Mutating a nanobody against a DUF2750 protein

The target is a DUF2750 domain-containing protein from Bacteroidota.

Target sequence: MTHKVPFEDRLAHFISEVSQHKEIWLLQADSGMFAMLEDDNDQSYLPVWALESEAGDAISGDWLDYAPEKMDLREFNQWMHELDEDGILIGVSPDENGKVLPFKGEVLRKMLEIAVRNE

Starting nanobody, numbered sequentially: QVQLQESGGGLVQAGGSLRLSCAASGYTPSDYFDGWYRQAPGKEREFVAAIYWGDDTNYADSVKGRFTISRDNAKNTVYLQMNSLKPEDTAVYYCAAFVLRRPPRYYWGQGTQVTVSS

Computed backbone of the complex, before any changes:
């Protein structure tokens, strides 16, 4: 059962889990397309979760045909570089309203690099 | 040991400006990023601004263009310049450092009250 977690604790949870398991969870359709969010200013976010169950709990509405997809942190770090070039932010731990903790890929990569090193 | 202390809060009229300061000790820049959060009565604490490595910054939509986060590494101090203040900016403002050690976590200052009167 997921309690409503304060904003600050969601980042700590995400970093702690990802640095330990070295995997990121996304949602992917059969077509190969990854789930994306867009705000009212046309800013695109790639939603990511620390755990499969968290990604699975987010399946609703437009994402009903999506499934949790695991990505190795090493592969995700490479991809974040390309996302930065395309102006796509990483949307960490979307809440029930789709609100994310937004980061540039380079910032998130650095954050995870430090966290993994300190494990 | 990370220690954070805010200052610079107070009462200001709408449209005015205020500068918050956060003196920090007990960390190295490579292991932390800094931020400001605020909490109004009856509301959850919300993100205001962050400053990362390489002086990359991020702001909440409600404050973009009005607030500026900066840091002075020589003084180990983070600032929040708040311009064009509105009554809805009234809150306790907290300085925070997100420490990337095991376990990763935020450290918080005690908070400083900002009150914006109409």
């Amino acid at each position: 059962m997921t309690h409503k977690v304060p904003f600050e604790d969601r980042l700590a949870h995400f970093i702690s889990e990802v640095s330990q398991h070295k995997e990121i969870w996304l949602l992917q359709a059969d077509s190969g397309m990854f789930a994306m969010l867009e705000d009212d200013n046309d800013q695109s976010y790639l939603p990511v979760w620390a755990l499969e169950s968290e990604a699975g709990d987010a399946i609703s509405g437009d994402w009903l045909d999506y499934a949790p997809e695991k990505m190795d942190l090493r592969e995700f770090n490479q991809w974040m570089h390309e996302l930065d070039e395309d102006g796509i932010l990483i949307g960490v731990s979307p809440d029930e309203n789709g609100k994310v903790l937004p980061f540039k890929g380079e910032v998130l990569r650095k954050m995870l690099e430090i966290a993994v090193r300190n494990e | 040991q990370v220690q954070l202390q805010e200052s610079g809060g107070g009462l200001v009229q709408a449209g005015g400006s205020l500068r918050l300061s956060c003196a920090a000790s007990g960390y190295t820049p490579s292991d932390y990023f800094d931020g400001w959060y605020r909490q109004a009565p009856g509301k959850e604490r919300e993100f205001v601004a962050a400053i990362y490595w390489g002086d990359d910054t991020n702001y909440a939509d409600s404050v973009k263009g009005r607030f500026t986060i900066s840091r002075d590494n020589a003084k180990n101090t983070v600032y929040l310049q708040m311009n064009s203040l509105k009554p809805e900016d009234t809150a306790v403002y907290y300085c925070a450092a997100f420490v990337l050690r095991r376990p990763p976590r935020y450290y918080w200052g005690q908070g400083t009250q900002v009150t914006v009167s109409s």

All structures and binding effects here come from computation, not experiment.

1. Problem: Nanobody S30 grazes target I114, and Y52 rests against target F103 and V107. What does S30M/Y52E do? Solution: Predicted binding is greatly reduced, and no reliable complex emerges. A charged glutamate probably suits this hydrophobic patch poorly, though S30M may contribute.

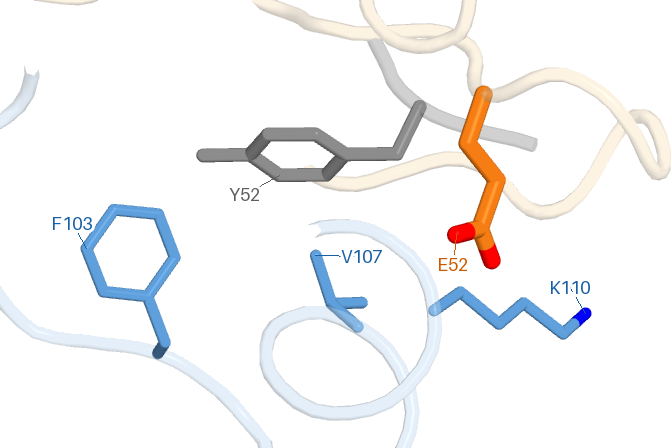
Y52E beside target F103, V107 and K110, with the old side chain gray, the new one orange and target residues blue. Only one of the repeated predictions is pictured each time, with dashes for its possible hydrogen bonds; the discussion ignores those that don't recur across predictions.

2. Problem: Nanobody P29 makes no lasting contact, while R102 forms a salt bridge with target E119. How does P29F/R102H fare? Solution: It outperforms in silico and becomes the parent sequence. F29 makes no stable contact either, and H102 only brushes target Q20 and N118. The salt bridge seems dispensable, but the contacts do not explain the gain.

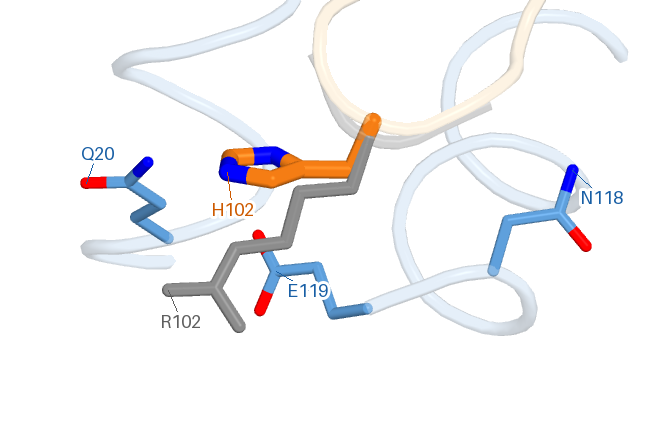
R102H with target Q20, N118 and E119.

3. Problem: W53, in CDR2, lies against target K110, M111 and I114. What follows from W53D? Solution: This single mutation is predicted to be very harmful, leaving the binder's placement uncertain. Aspartate could in principle pair with the lysine, but it likely cannot replace a broad ring covering nonpolar helix surface.

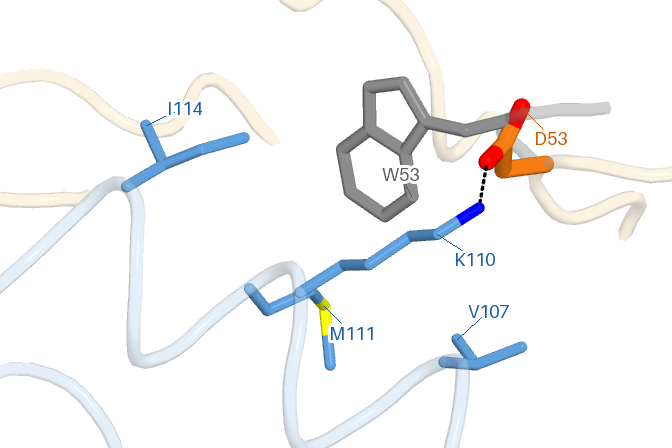
W53D with target V107, K110, M111 and I114.

4. Problem: In CDR3, F98 nestles against target L11, A12 and I15, while R105 has no regular partner. What about F98W/R105N? Solution: The variant underperforms badly in silico, with no dependable binding mode. Tryptophan may be too bulky for this spot, although R105N could share the blame.

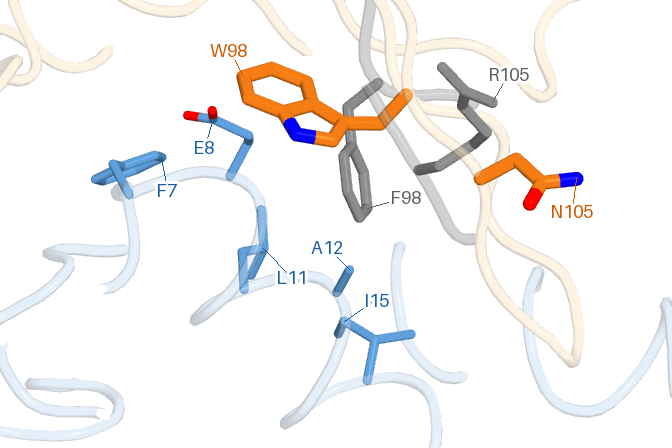
F98W/R105N with target F7, E8, L11, A12 and I15.

5. Problem: Nanobody D31 touches target I114, forms a salt bridge with R117 and hydrogen bonds to N118. Nanobody P104 sits against target I15 and S16. How does D31N/P104E compare? Solution: Predicted binding falls sharply, and the complex becomes uncertain. Removing the charge that pairs with R117, or adding one beside nonpolar I15, could each be responsible.

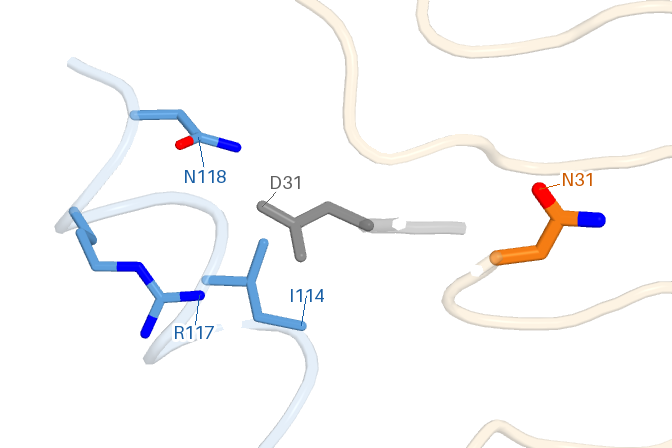
D31N, overlaid on the parent's pose, with target I114, R117 and N118.

6. Problem: With P104 still against target I15 and S16, what does P104V do alone? Solution: Predicted binding is improved, so the mutation joins the parent sequence. Valine keeps the I15 contact but not S16, and binder Y37 loses target F7. A branched nonpolar side chain may fit I15 better, or removing proline may relax the loop.

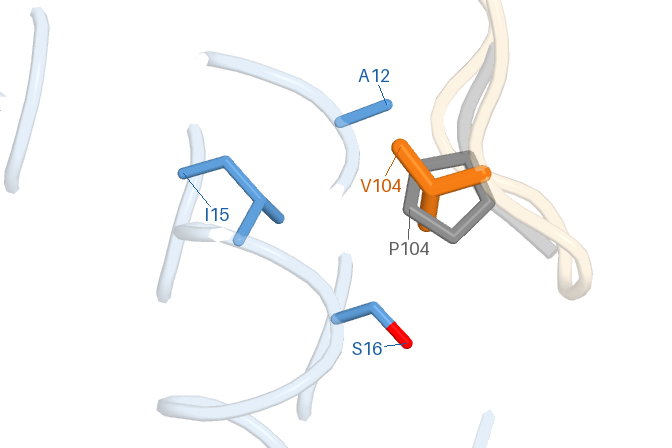
P104V with target A12, I15 and S16.

7. Problem: Nanobody F33 contacts target L11 and M111, and Y106 lightly touches target E8 and L11. What is the effect of F33W/Y106L? Solution: The pair is predicted to be harmful. W33 keeps only M111, L106 rests on E8, and binder F98 loses target I15. Binder Y37 and F47 gain target E8 and L101, respectively, but this apparently cannot offset poorer coverage of L11 and I15.

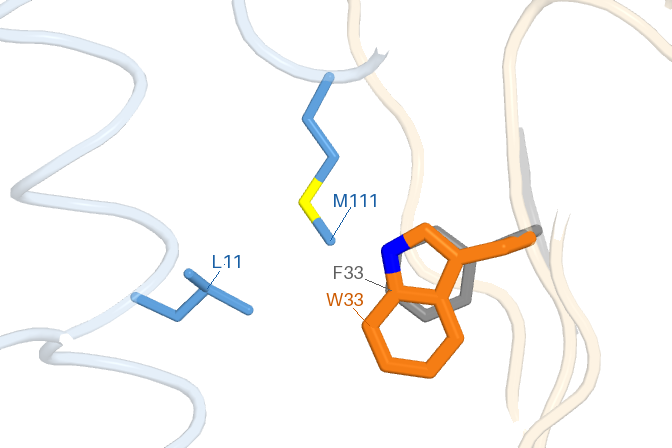
F33W with target L11 and M111.

8. Problem: Starting from those same F33 and Y106 contacts, how does F33L/Y106K do? Solution: It falls far below the parent in silico, and no trustworthy arrangement is found. Lysine might complement target E8, but removing both rings around target L11 probably costs more. Neither mutation is tested alone.

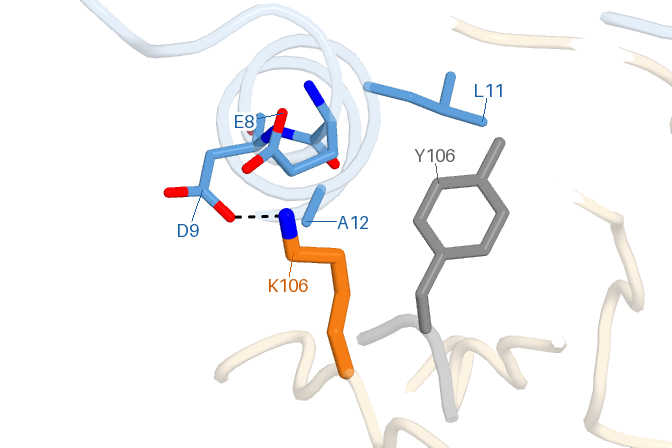
Y106K with target E8, D9, L11 and A12.

9. Problem: Nanobody Y32 has no persistent contact, and N58 just reaches target P102. What comes of Y32R/N58Q? Solution: The variant outperforms in silico, and both mutations are carried forward. R32 has no consistent partner, while Q58 hydrogen bonds to the P102 backbone. Binder Y37, Y106 and W108 gain target F7, though D31 loses target I114 and N118. Glutamine's extra reach plausibly helps, but its effect is not isolated.

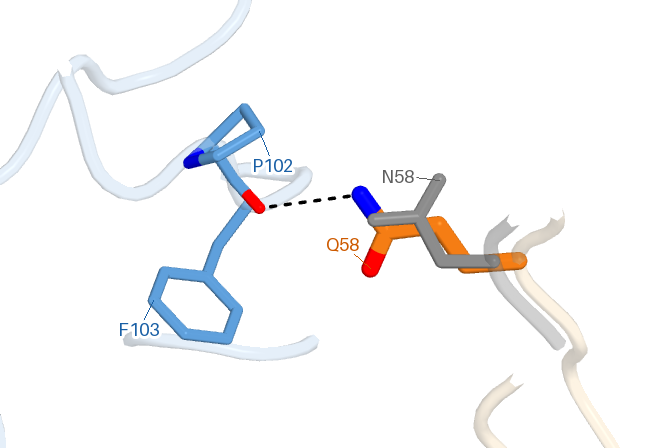
N58Q with target P102 and F103.

10. Problem: Nanobody S30 skims target I114, and F98 covers target L11, A12 and I15. Where does S30G/F98K lead? Solution: Predicted binding is greatly reduced, without a credible complex. Burying lysine's charge among nonpolar residues is the likelier cause, though glycine may also loosen CDR1.

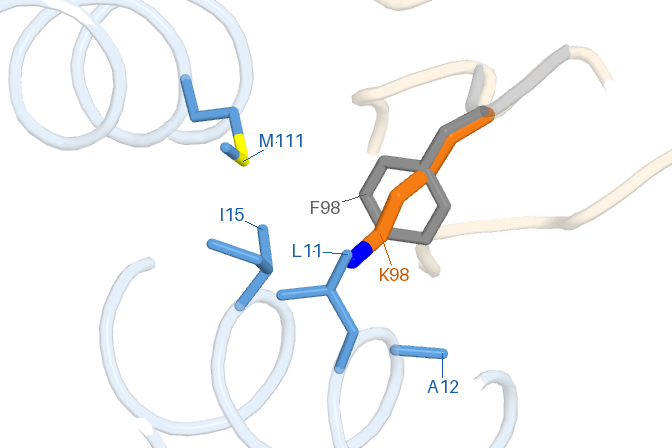
F98K, overlaid on the parent's pose, with target L11, A12, I15 and M111.

11. Problem: Nanobody V104 leans on target I15. What does V104H change? Solution: Predicted binding is essentially unchanged, and the parent keeps valine. Histidine holds the I15 contact and adds a hydrogen bond to target S16. That bond may merely repay the cost of taking polar groups out of water.

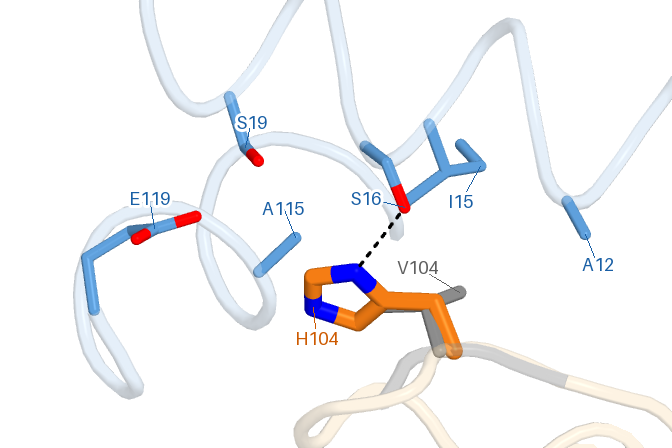
V104H with target A12, I15, S16 and E119.

12. Problem: Nanobody L100 fits against target M111 and I114, and its backbone hydrogen bonds to target N118. What happens with L100H? Solution: The mutation is predicted to be highly harmful, and the binder finds no convincing position. Histidine could offer the same backbone bond, so the likely trouble is its flat, polar ring in a hydrophobic site.

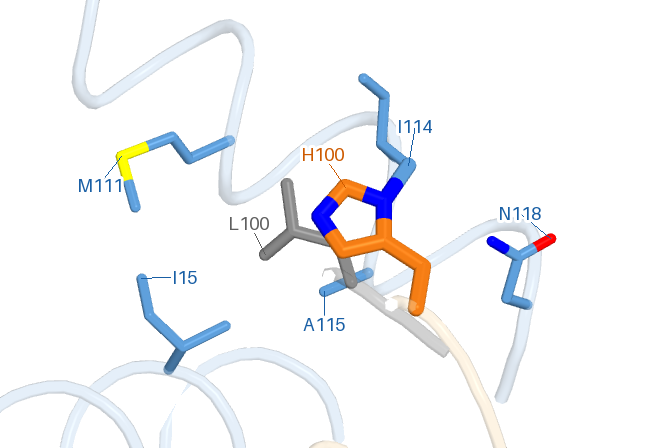
L100H with target I15, M111, I114, A115 and N118.

13. Problem: Nanobody Q58 bonds to the backbone of target P102, and F98 meets target L11, A12 and I15. How does Q58Y/F98W perform? Solution: It underperforms by a wide margin in silico. Y58 touches P102 without the hydrogen bond, and W98 shifts to target F7, E8 and L11. Despite some gains elsewhere, binder Y106 and W108 lose F7. The larger ring may crowd its neighbors, consistent with variant 4, but the lost bond could matter too.

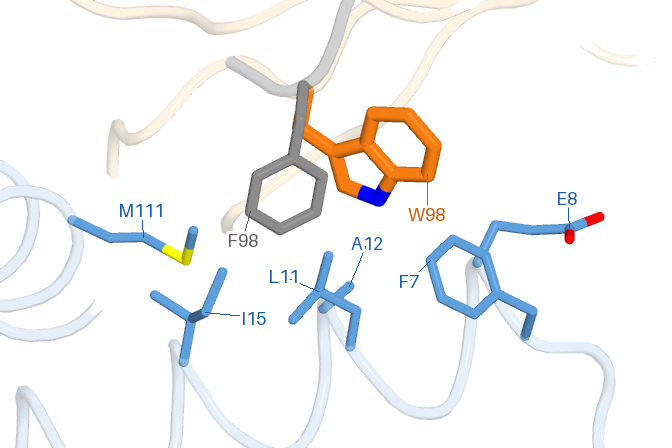
F98W with target F7, E8, L11, A12 and I15.

14. Problem: Nanobody D56 forms a salt bridge with target K104, and Y106 spans target F7, E8 and L11. What does D56T/Y106T bring? Solution: Predicted binding drops steeply. T56 only grazes target E106 and V107, and T106 scarcely reaches E8. Binder F98 and V104 both lose target I15. New contacts elsewhere apparently cannot replace the charge pair and the nonpolar coverage.

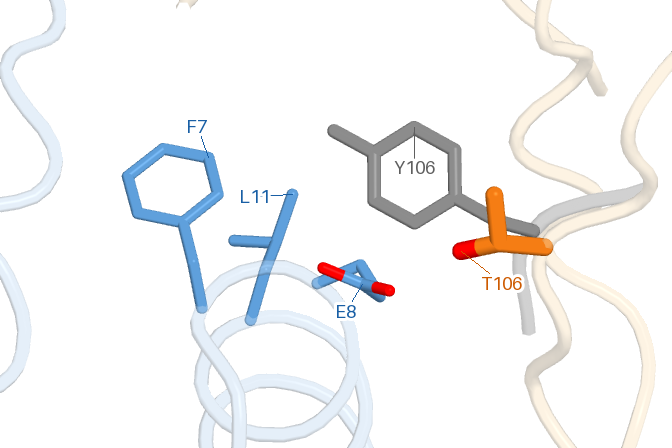
Y106T with target F7, E8 and L11.

15. Problem: Nanobody F98 lies on target L11, A12 and I15, while L100 engages target M111, I114 and N118. What is the result of F98Y/L100M? Solution: The pair is predicted to be very harmful. M100 preserves leucine's contacts, but Y98 keeps only L11, the binder shifts, and its Y106 and W108 lose target F7. This suggests that the added hydroxyl fits poorly, without clearing methionine.

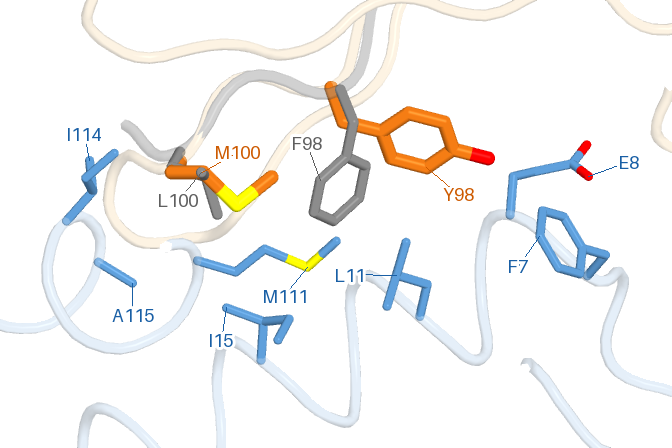
F98Y/L100M with target F7, L11, I15, M111 and I114.

16. Problem: Nanobody D56 pairs with target K104, and R101 brushes target N118. How does D56L/R101G turn out? Solution: It strongly underperforms in silico. L56 rests on target E106 without a salt bridge, while G101 still brushes N118. Binder F98 loses target A12 and I15, and binder D61 approaches the like-charged target D39. As in variant 14, losing the charge pair may unsettle the interface, though glycine could also loosen CDR3.

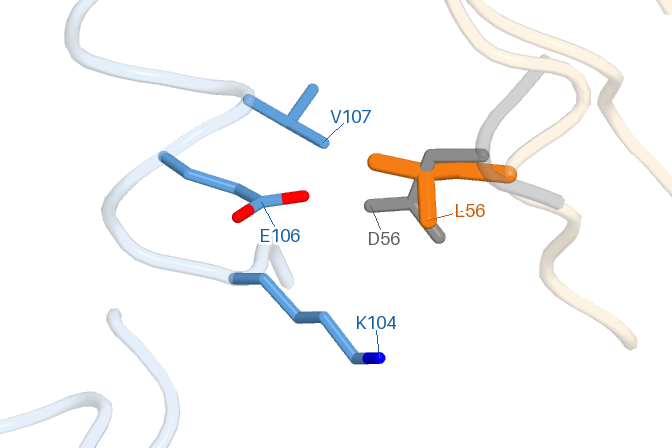
D56L with target K104, E106 and V107.

The best design is variant 9, carrying P29F/Y32R/N58Q/R102H/P104V. Its predicted binding is greatly improved over the start, and its interface is modelled with confidence.

Final sequence: QVQLQESGGGLVQAGGSLRLSCAASGYTFSDRFDGWYRQAPGKEREFVAAIYWGDDTQYADSVKGRFTISRDNAKNTVYLQMNSLKPEDTAVYYCAAFVLRHPVRYYWGQGTQVTVSS

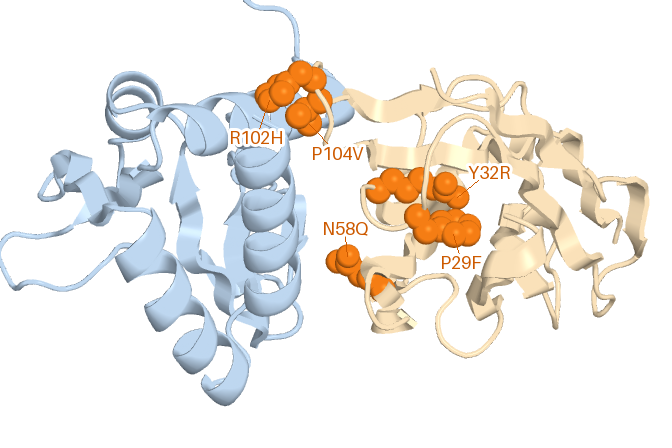
The final complex, with the target pale blue, the binder pale orange and the side chains that differ from the start as orange spheres.

The predictions favor close nonpolar coverage of the target's helices. Binder F33, F98 and Y106 surround target L11, while Y37, Y106 and W108 cover target F7. Binder Y52 covers target F103 and V107, and W53 and L100 cover target M111 and I114. Single mutations support a large ring at binder position 53, leucine at 100, and valine or histidine at 104, against target I15. Paired mutations suggest keeping phenylalanine at 33 and 98, and tyrosine at 52 and 106.

Around this core, the predictions favor an acid at binder position 56 for target K104 and a hydrogen bond donor at 58 that reaches the target's P102 backbone. A salt bridge to target E119 appears optional. They disfavor charged or polar replacements in the hydrophobic core, extra bulk at position 98, and new peripheral contacts gained at the expense of target L11 and I15.